The target is the chromosomal replication initiator DnaA C-terminal domain-containing protein from Bradyrhizobium.

Target sequence: MSGTIEAPGGRLGSIISELAQWASPDLINLSHAIIEMVERRGSAKQPSLKQIKEAVAAVAGVSVEDLSSERRDRDVKRPRKVAMALCKHMTLAGYRRIGKAFERDLTAAQRACRQLEPLIAFAGKTMSPDAAIGDWARLMLANYEHIVGAD

Starting minibinder sequence: MEEKAREALRRLKGMRELLREEGVSENDELVKKIEVSILFLKAYLKGGSSDSYDDKILRNIARFLINNLDDLADDVYEVVREKRSQ

Structure prediction before any mutation:
Amino acid sequence: MSGTIEAPGGRLGSIISELAQWASPDLINLSHAIIEMVERRGSAKQPSLKQIKEAVAAVAGVSVEDLSSERRDRDVKRPRKVAMALCKHMTLAGYRRIGKAFERDLTAAQRACRQLEPLIAFAGKTMSPDAAIGDWARLMLANYEHIVGAD
Amino acid sequence: MEEKAREALRRLKGMRELLREEGVSENDELVKKIEVSILFLKAYLKGGSSDSYDDKILRNIARFLINNLDDLADDVYEVVREKRSQ
């Protein structure tokens, strides 16, 4: 979204308008992200980062410990990046917390999540709001090379 | 729900002050999350109870923030712990 959005007269429009008077573009983008998250996932408690790691590890046929390890082979690297991207997509956890969950720094987590944005967007068009974490992971891993590339 | 939202707002304001005391930048991702969360909760508490789509979404945003407040607090306390160990 790059242009001015016509806001209706509702309370969400008023909140965004108030932010626009003083807030940085990053704050405005975050407010939209929260609205979008609630629209797609409702008000339910987000999954924990541990739950996401466990689900992705199970689908990928690796251990949860592998996702946090120094292994860099394709069989571990892709699931690790998928898990990080799902943490960013399904929770409000910041890159620092996501990085720590995978024994990586903030920059590594940020780069992985940004690299996988097209894959998340693809999966989001396919997945229902109630889809299990494992179904997201399965779809993302199956389409990883086609959408993200070989690495 | 209003009582829980007021408590959440108090907690968020406290977390904001704690991060400020520790010298965390206002541009930090965590500070930004807290600021937006405060804004949404204030808006929820200010408004009435209409059936409009926007009001239903705002109520759901407030509930979402309340349901996930402990995870946000964990992030804040981790940052504070790191700052104090430097």

All structures and outcomes here come from computation, and none has been measured in an experiment.

The first candidate carries Asp74→Glu in the binder's third helix, where the aspartate has no steady contact with the target. Predicted affinity falls below that of the starting design, which remains the current lead. Glu74 only grazes target Arg97, and lost packing at binder Ile61 and Phe64 may outweigh a new hydrogen bond to target Gln46.

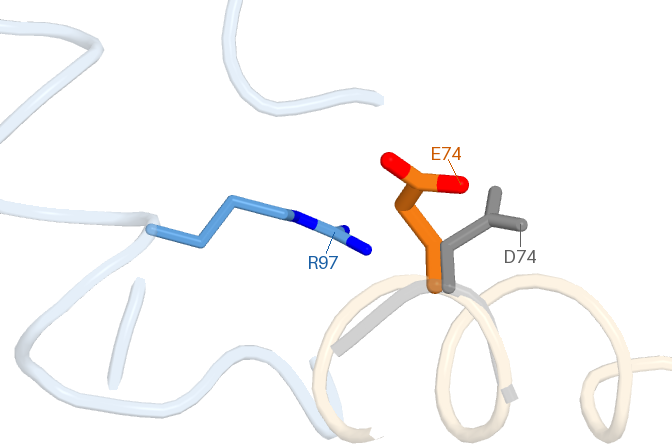
Asp74→Glu, with the old side chain in gray, the new one in orange and target Arg97 in blue. The close-ups each come from a single predicted structure, whose polar contacts are dashed; the discussion ignores those that don't recur across predictions.

Leu58→Tyr replaces a third-helix leucine that rests against target Arg11 and Ile15. Modelled binding trails far behind that of the current lead. The variant cannot be placed reliably on the target, perhaps because the larger, more polar ring does not fit the leucine's space.

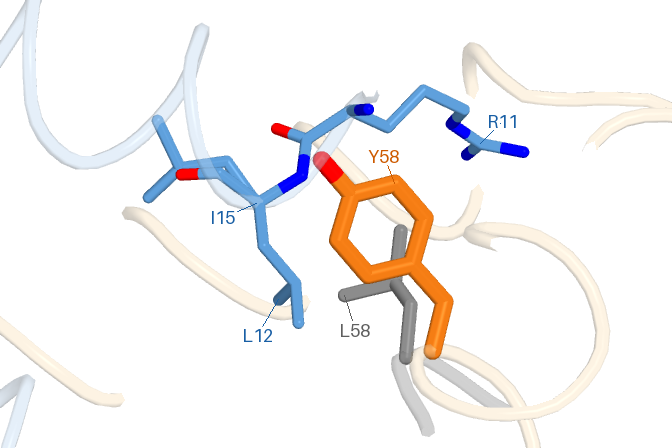
Leu58→Tyr, overlaid on the earlier pose, with target Arg11, Leu12 and Ile15.

The next candidate pairs Glu29→Met with Val36→Tyr in the second helix. Glu29 forms a salt bridge with target Lys88, while Val36 nestles among target Leu27, Leu30 and Ser31. The computed complex seems much more loosely bound. No dependable pose emerges, and either the lost charge or the added bulk could be responsible.

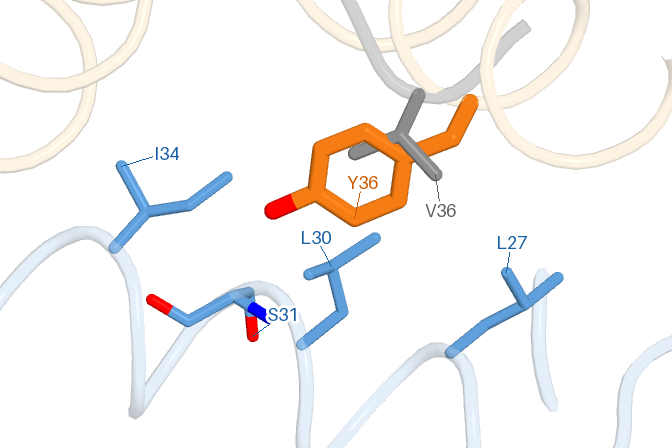
Val36→Tyr beside target Leu27, Leu30, Ser31 and Ile34.

Phe64→Gln alters a third-helix residue that touches target Met37, Val38, Ser43, Gln46 and Leu92. It is predicted to make the binder far less potent at binding. The model settles on no clear arrangement; a polar amide probably covers this partly greasy patch poorly.

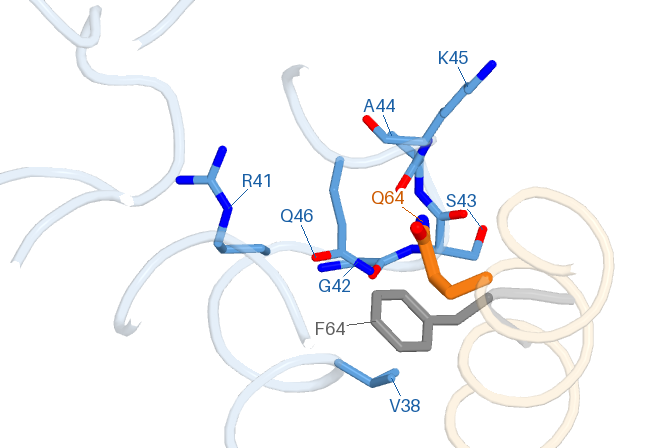
Phe64→Gln, overlaid on the earlier pose, with target Val38, Ser43, Ala44 and Gln46.

Lys33→Ser shortens a second-helix lysine that leans on target Leu30 and hydrogen-bonds to the backbone of target Leu92. Predicted affinity is roughly retained, and the current lead stays. Ser33 loses the hydrogen bond and only brushes Leu30, which suggests that the lysine's contacts are dispensable.

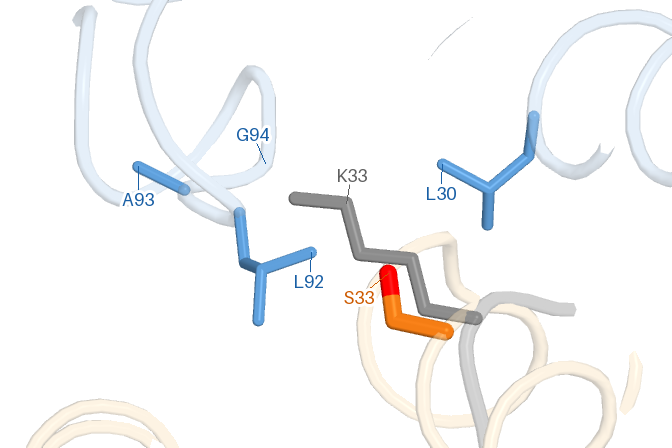
Lys33→Ser near target Leu30, Leu92, Ala93 and Gly94.

Lys33→Leu replaces the same link to target Leu30 and Leu92 with a branched hydrocarbon. Computed binding falls well short of the current lead's. Leu33 still meets Leu30, but the binder shifts, and its Leu58, Arg63 and Phe64 lose contacts. Since serine is tolerated, leucine's shape or greasiness is a likelier cause than the missing hydrogen bond.

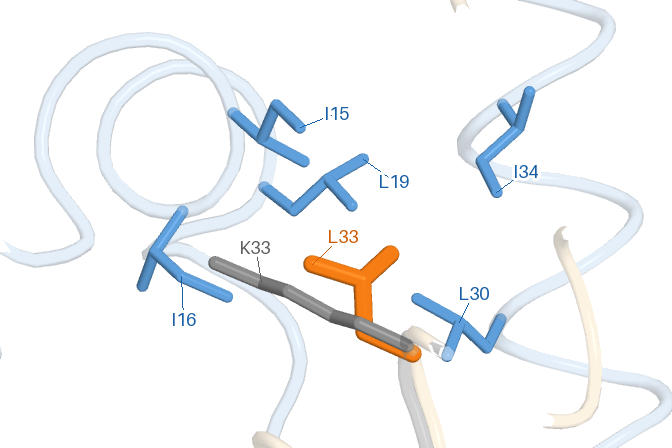
Lys33→Leu, with the old binder overlaid on the new pose, near target Ile15, Leu19, Leu30 and Ile34.

Phe40→Arg comes with Glu82→Ile. In the second helix, Phe40 lies against target Ile15, Ser31, Ile34 and Ile35; in the third, Glu82 just reaches target Arg96. The modelled complex appears far looser. Its pose is uncertain, and burying a charge among isoleucines is a plausible cause, though neither mutation is tested alone.

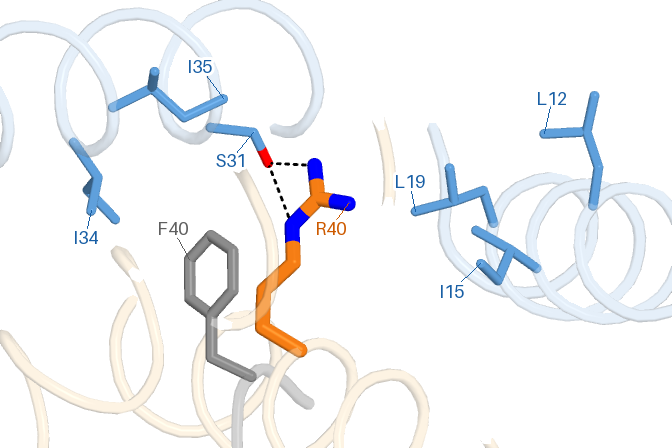
Phe40→Arg among target Ile15, Ser31, Ile34 and Ile35.

Val36→Met and Gly47→Trp enlarge the valine beside target Leu27, Leu30 and Ser31 and a loop glycine that skims target Arg11. The pair is expected to weaken binding greatly. No reliable placement results. Methionine may crowd the valine's site, or tryptophan may restrict a loop that needs glycine's flexibility.

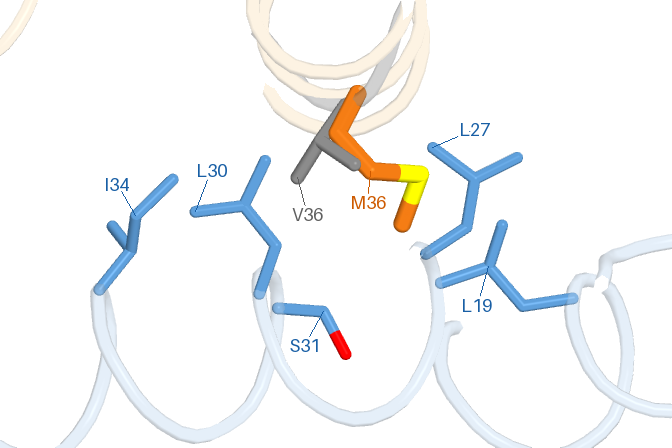
Val36→Met, overlaid on the earlier pose, with target Leu27, Leu30 and Ser31.

Another candidate combines Glu35→Gln with Phe64→Leu. Glu35, in the second helix, has no steady target partner, while Phe64 covers the patch around target Met37, Val38 and Leu92. Predicted affinity improves, and this becomes the current lead. Gln35 grazes target Leu27, and Leu64 sits against target Ala44 and Leu92. Binder Ile57 and Asn68 gain packing and Asp54 gains a hydrogen bond, although Asn67 and Asn68 lose theirs to the target backbone. Leucine may let the helix settle differently while keeping the site hydrophobic, but the credit cannot be divided between the mutations.

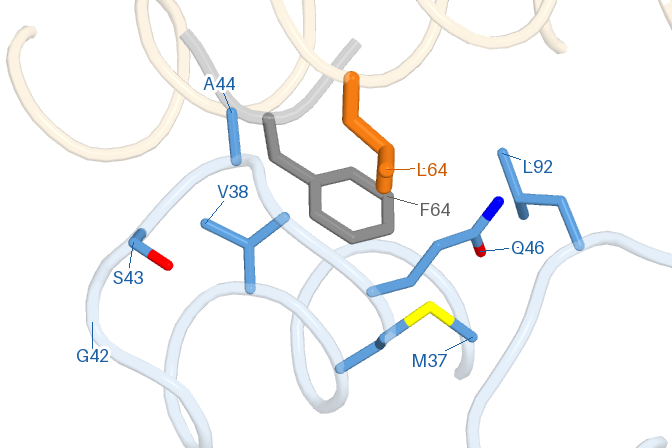
Phe64→Leu amid target Met37, Val38, Ala44, Gln46 and Leu92.

Lys32→Phe is paired with Leu72→Ile. Lys32, in the second helix, lies along target Asp26 and Leu27 and forms a salt bridge with the aspartate; Leu72, in the third, makes no steady target contact. Modelled binding trails that of the current lead. Phe32 keeps the packing but loses the salt bridge, a likely cost, and Ile72 stays off the target.

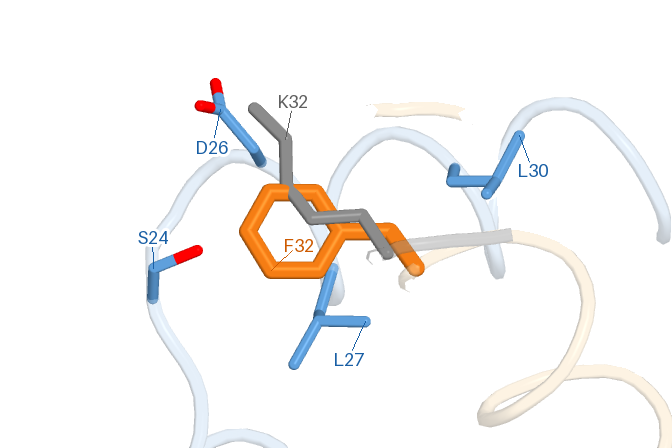
Lys32→Phe beside target Ser24, Asp26, Leu27 and Leu30.

Lys32→Phe alone again removes the charge facing target Asp26. The computed complex seems much more loosely bound than the current lead. No trustworthy pose forms, which supports a role for the lysine. Leu72→Ile may have softened the loss in the previous candidate, though the contacts do not show how.

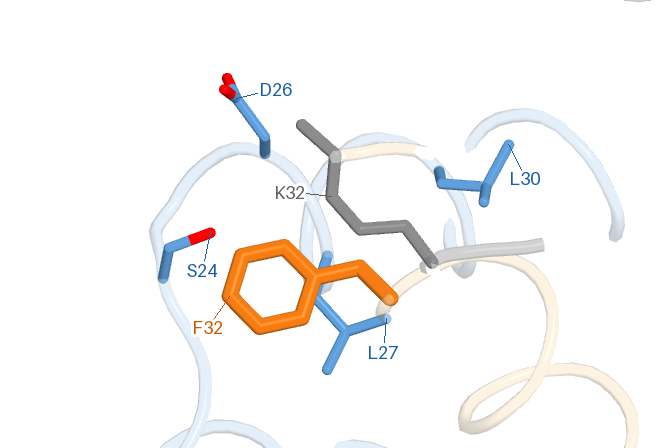
Lys32→Phe as a single mutation, with target Asp26 and Leu27.

Leu39→Val trims a second-helix residue that touches target Ile15 and Leu19. It is predicted to make the binder more potent at binding, and it joins the current lead. Val39 has no steady target contact, while binder Asn68 gains a hydrogen bond to target Gln46. Removing bulk may let the rest of the interface seat better, so a side chain that touches the target is not necessarily helping.

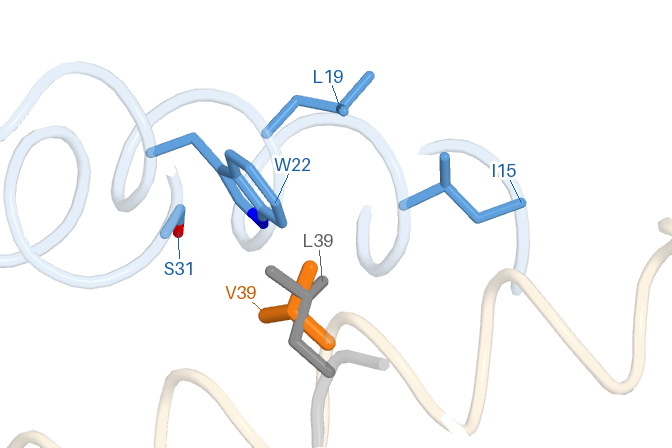
Leu39→Val near target Ile15, Leu19, Trp22 and Ser31.

Asp54→Glu and Arg81→Lys change third-helix residues that have no steady target contact in the current lead. Predicted affinity diminishes. Glu54 meets target Gly10 and hydrogen-bonds to the backbone of target Arg11, binder Asp71 gains a salt bridge to target Arg97, and Lys81 stays clear. These added contacts do not explain the decline.

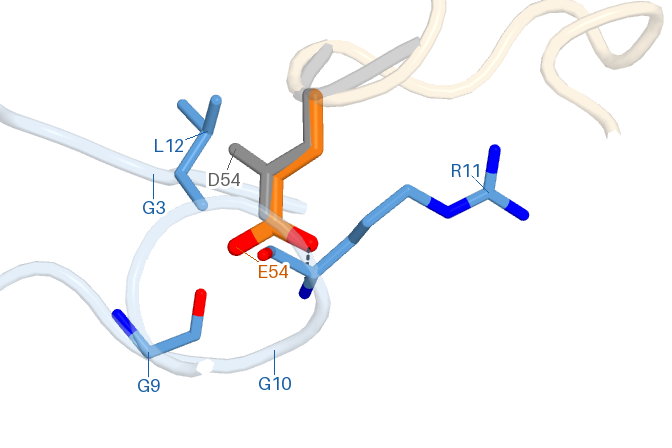
Asp54→Glu, with the old binder overlaid on the new pose, near target Gly10, Arg11 and Leu12.

Leu64→Val shortens the side chain lying against target Ala44, Gln46 and Leu92. Computed binding lags far behind the current lead's. Val64 touches target Ser43 and Leu92, while binder Arg63 loses target Ala44 and binder Glu82 loses a salt bridge to target Arg96. Valine probably lacks leucine's reach, and its branching near the backbone suits a helix less well.

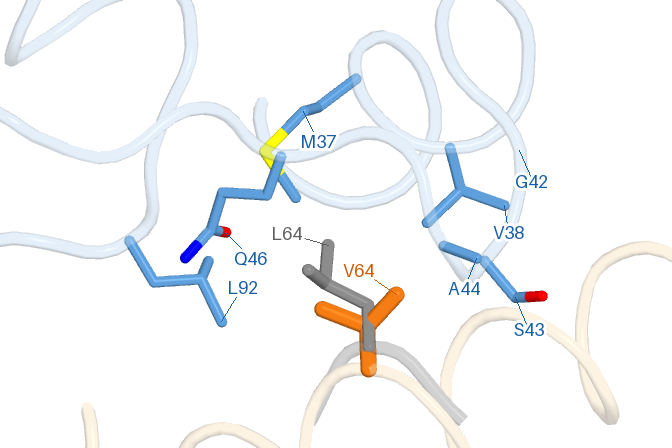
Leu64→Val amid target Ser43, Ala44, Gln46 and Leu92.

Val36→Ala reduces the side chain tucked among target Leu27, Leu30 and Ser31. The modelled complex looks far more weakly held. It has no well-defined pose, possibly because alanine leaves a gap. The larger replacements also fared badly, albeit alongside other mutations, which suggests a site sized for valine.

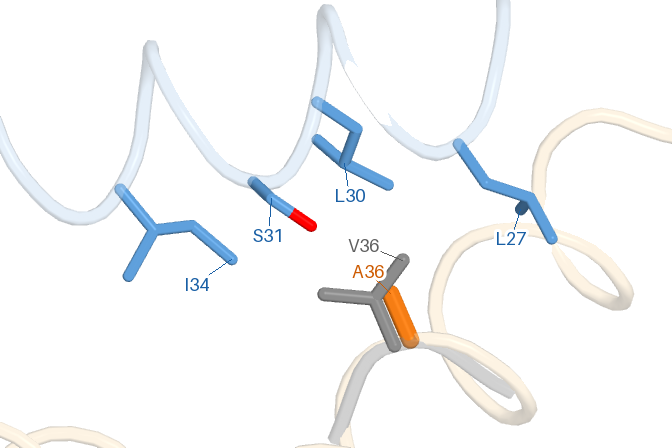
Val36→Ala, overlaid on the earlier pose, with target Leu27, Leu30, Ser31 and Ile34.

Lys32→Phe returns with Lys83→Ala, changing the partner of target Asp26 and a third-helix lysine with no steady target contact. The pair is expected to leave the binder much less potent at binding. Phe32 rests on target Asp26 and Leu27, Ala83 stays clear, and binder Gln35 reaches target Trp22. The missing salt bridge again seems the likeliest cause.

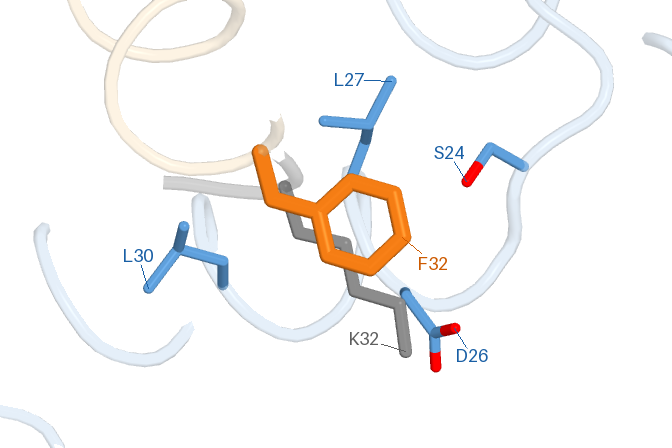
Lys32→Phe with target Ser24, Asp26, Leu27 and Leu30.

Gln35→Ser shortens a residue that only brushes target Leu27. Predicted affinity drops relative to the current lead. Ser35 contacts target Trp22, and binder Lys33 and Glu78 gain packing, but binder Glu29 and Arg63 lose their hold on target Gly94 and Ala44, respectively. This mixed exchange offers no clear explanation.

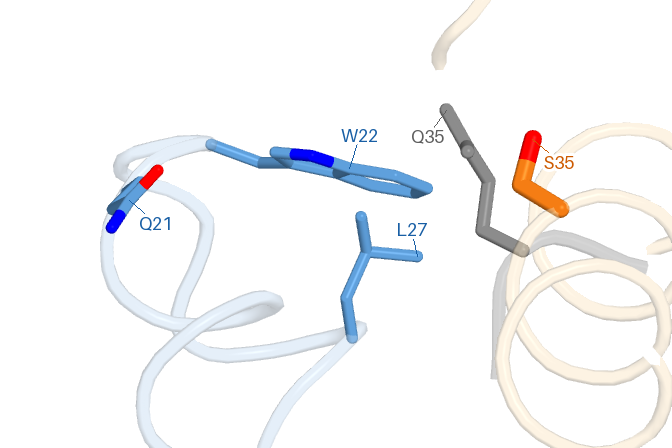
Gln35→Ser near target Gln21, Trp22 and Leu27.

Lys32→Phe is next combined with Asp74→Glu. Lys32 pairs with target Asp26, and Asp74 now grazes target Arg97. Modelled binding falls far below that of the current lead. Phe32 again offers packing without charge, Glu74 still only skims Arg97, and binder Glu29 loses target Gly94. The longer acid apparently cannot make up for the broken salt bridge.

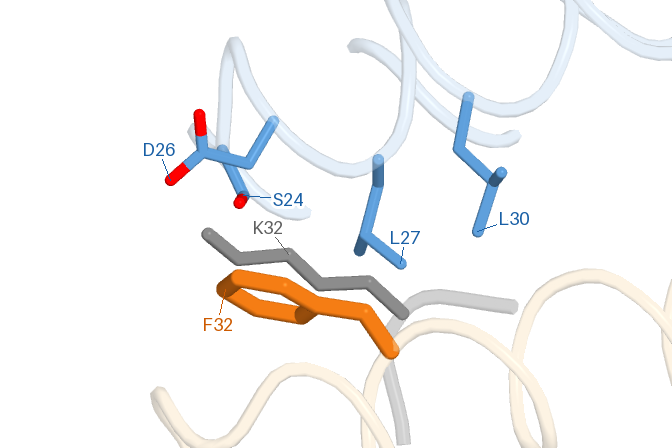
Lys32→Phe shown against target Asp26, Leu27 and Leu30.

Asn68→Lys replaces a third-helix residue that hydrogen-bonds to target Gln46 and touches target Leu92. The computed complex seems much more loosely bound. No convincing pose is found, perhaps because a long, charged side chain cannot reproduce the compact amide's fit.

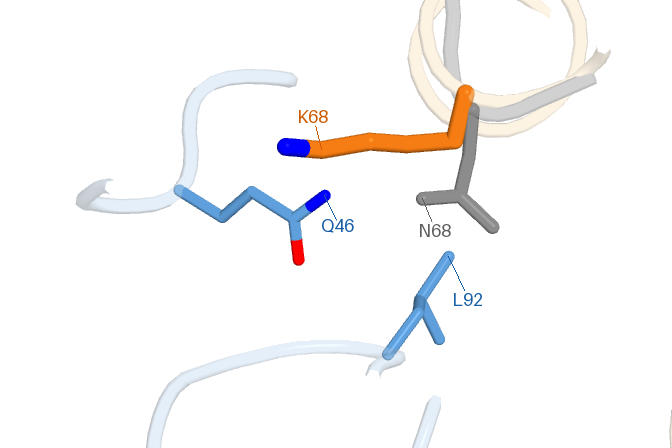
Asn68→Lys, overlaid on the earlier pose, with target Gln46 and Leu92.

The best design overall carries Glu35→Gln, Leu39→Val and Phe64→Leu. It is predicted to bind far better than the starting design, and its interface is modelled with confidence.

Final sequence: MEEKAREALRRLKGMRELLREEGVSENDELVKKIQVSIVFLKAYLKGGSSDSYDDKILRNIARLLINNLDDLADDVYEVVREKRSQ

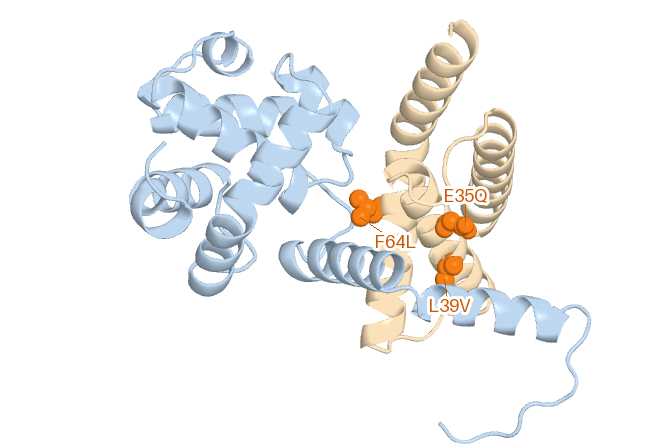
The final complex, with the target in pale blue, the binder in pale orange and the side chains of binder Gln35, Val39 and Leu64 as orange spheres.

The predictions favor a closely fitted hydrophobic core on the binder's second and third helices: Val36 against target Leu27 and Leu30, Phe40 and Ile61 against target Ile34 and Ile35, and Leu64 against target Ala44 and Leu92. They prefer valine to leucine at binder position 39, glutamine to serine at 35, and a small amide at 68 facing target Gln46.

Around that core they favor complementary charges. The evidence is strongest for binder Lys32 with target Asp26. Binder Glu29, Asp75, Glu78 and Glu82 also pair with target Lys88, Arg97, Lys100 and Arg96, respectively, though none is tested alone.

In the binder, the predictions argue against phenylalanine at 32, leucine at 33, alanine at 36, tyrosine at 58, glutamine or valine at 64, lysine at 68 and glutamate at 74. Extra bulk at 36 and a charge at 40 also look unfavorable, although that evidence comes only from paired mutations.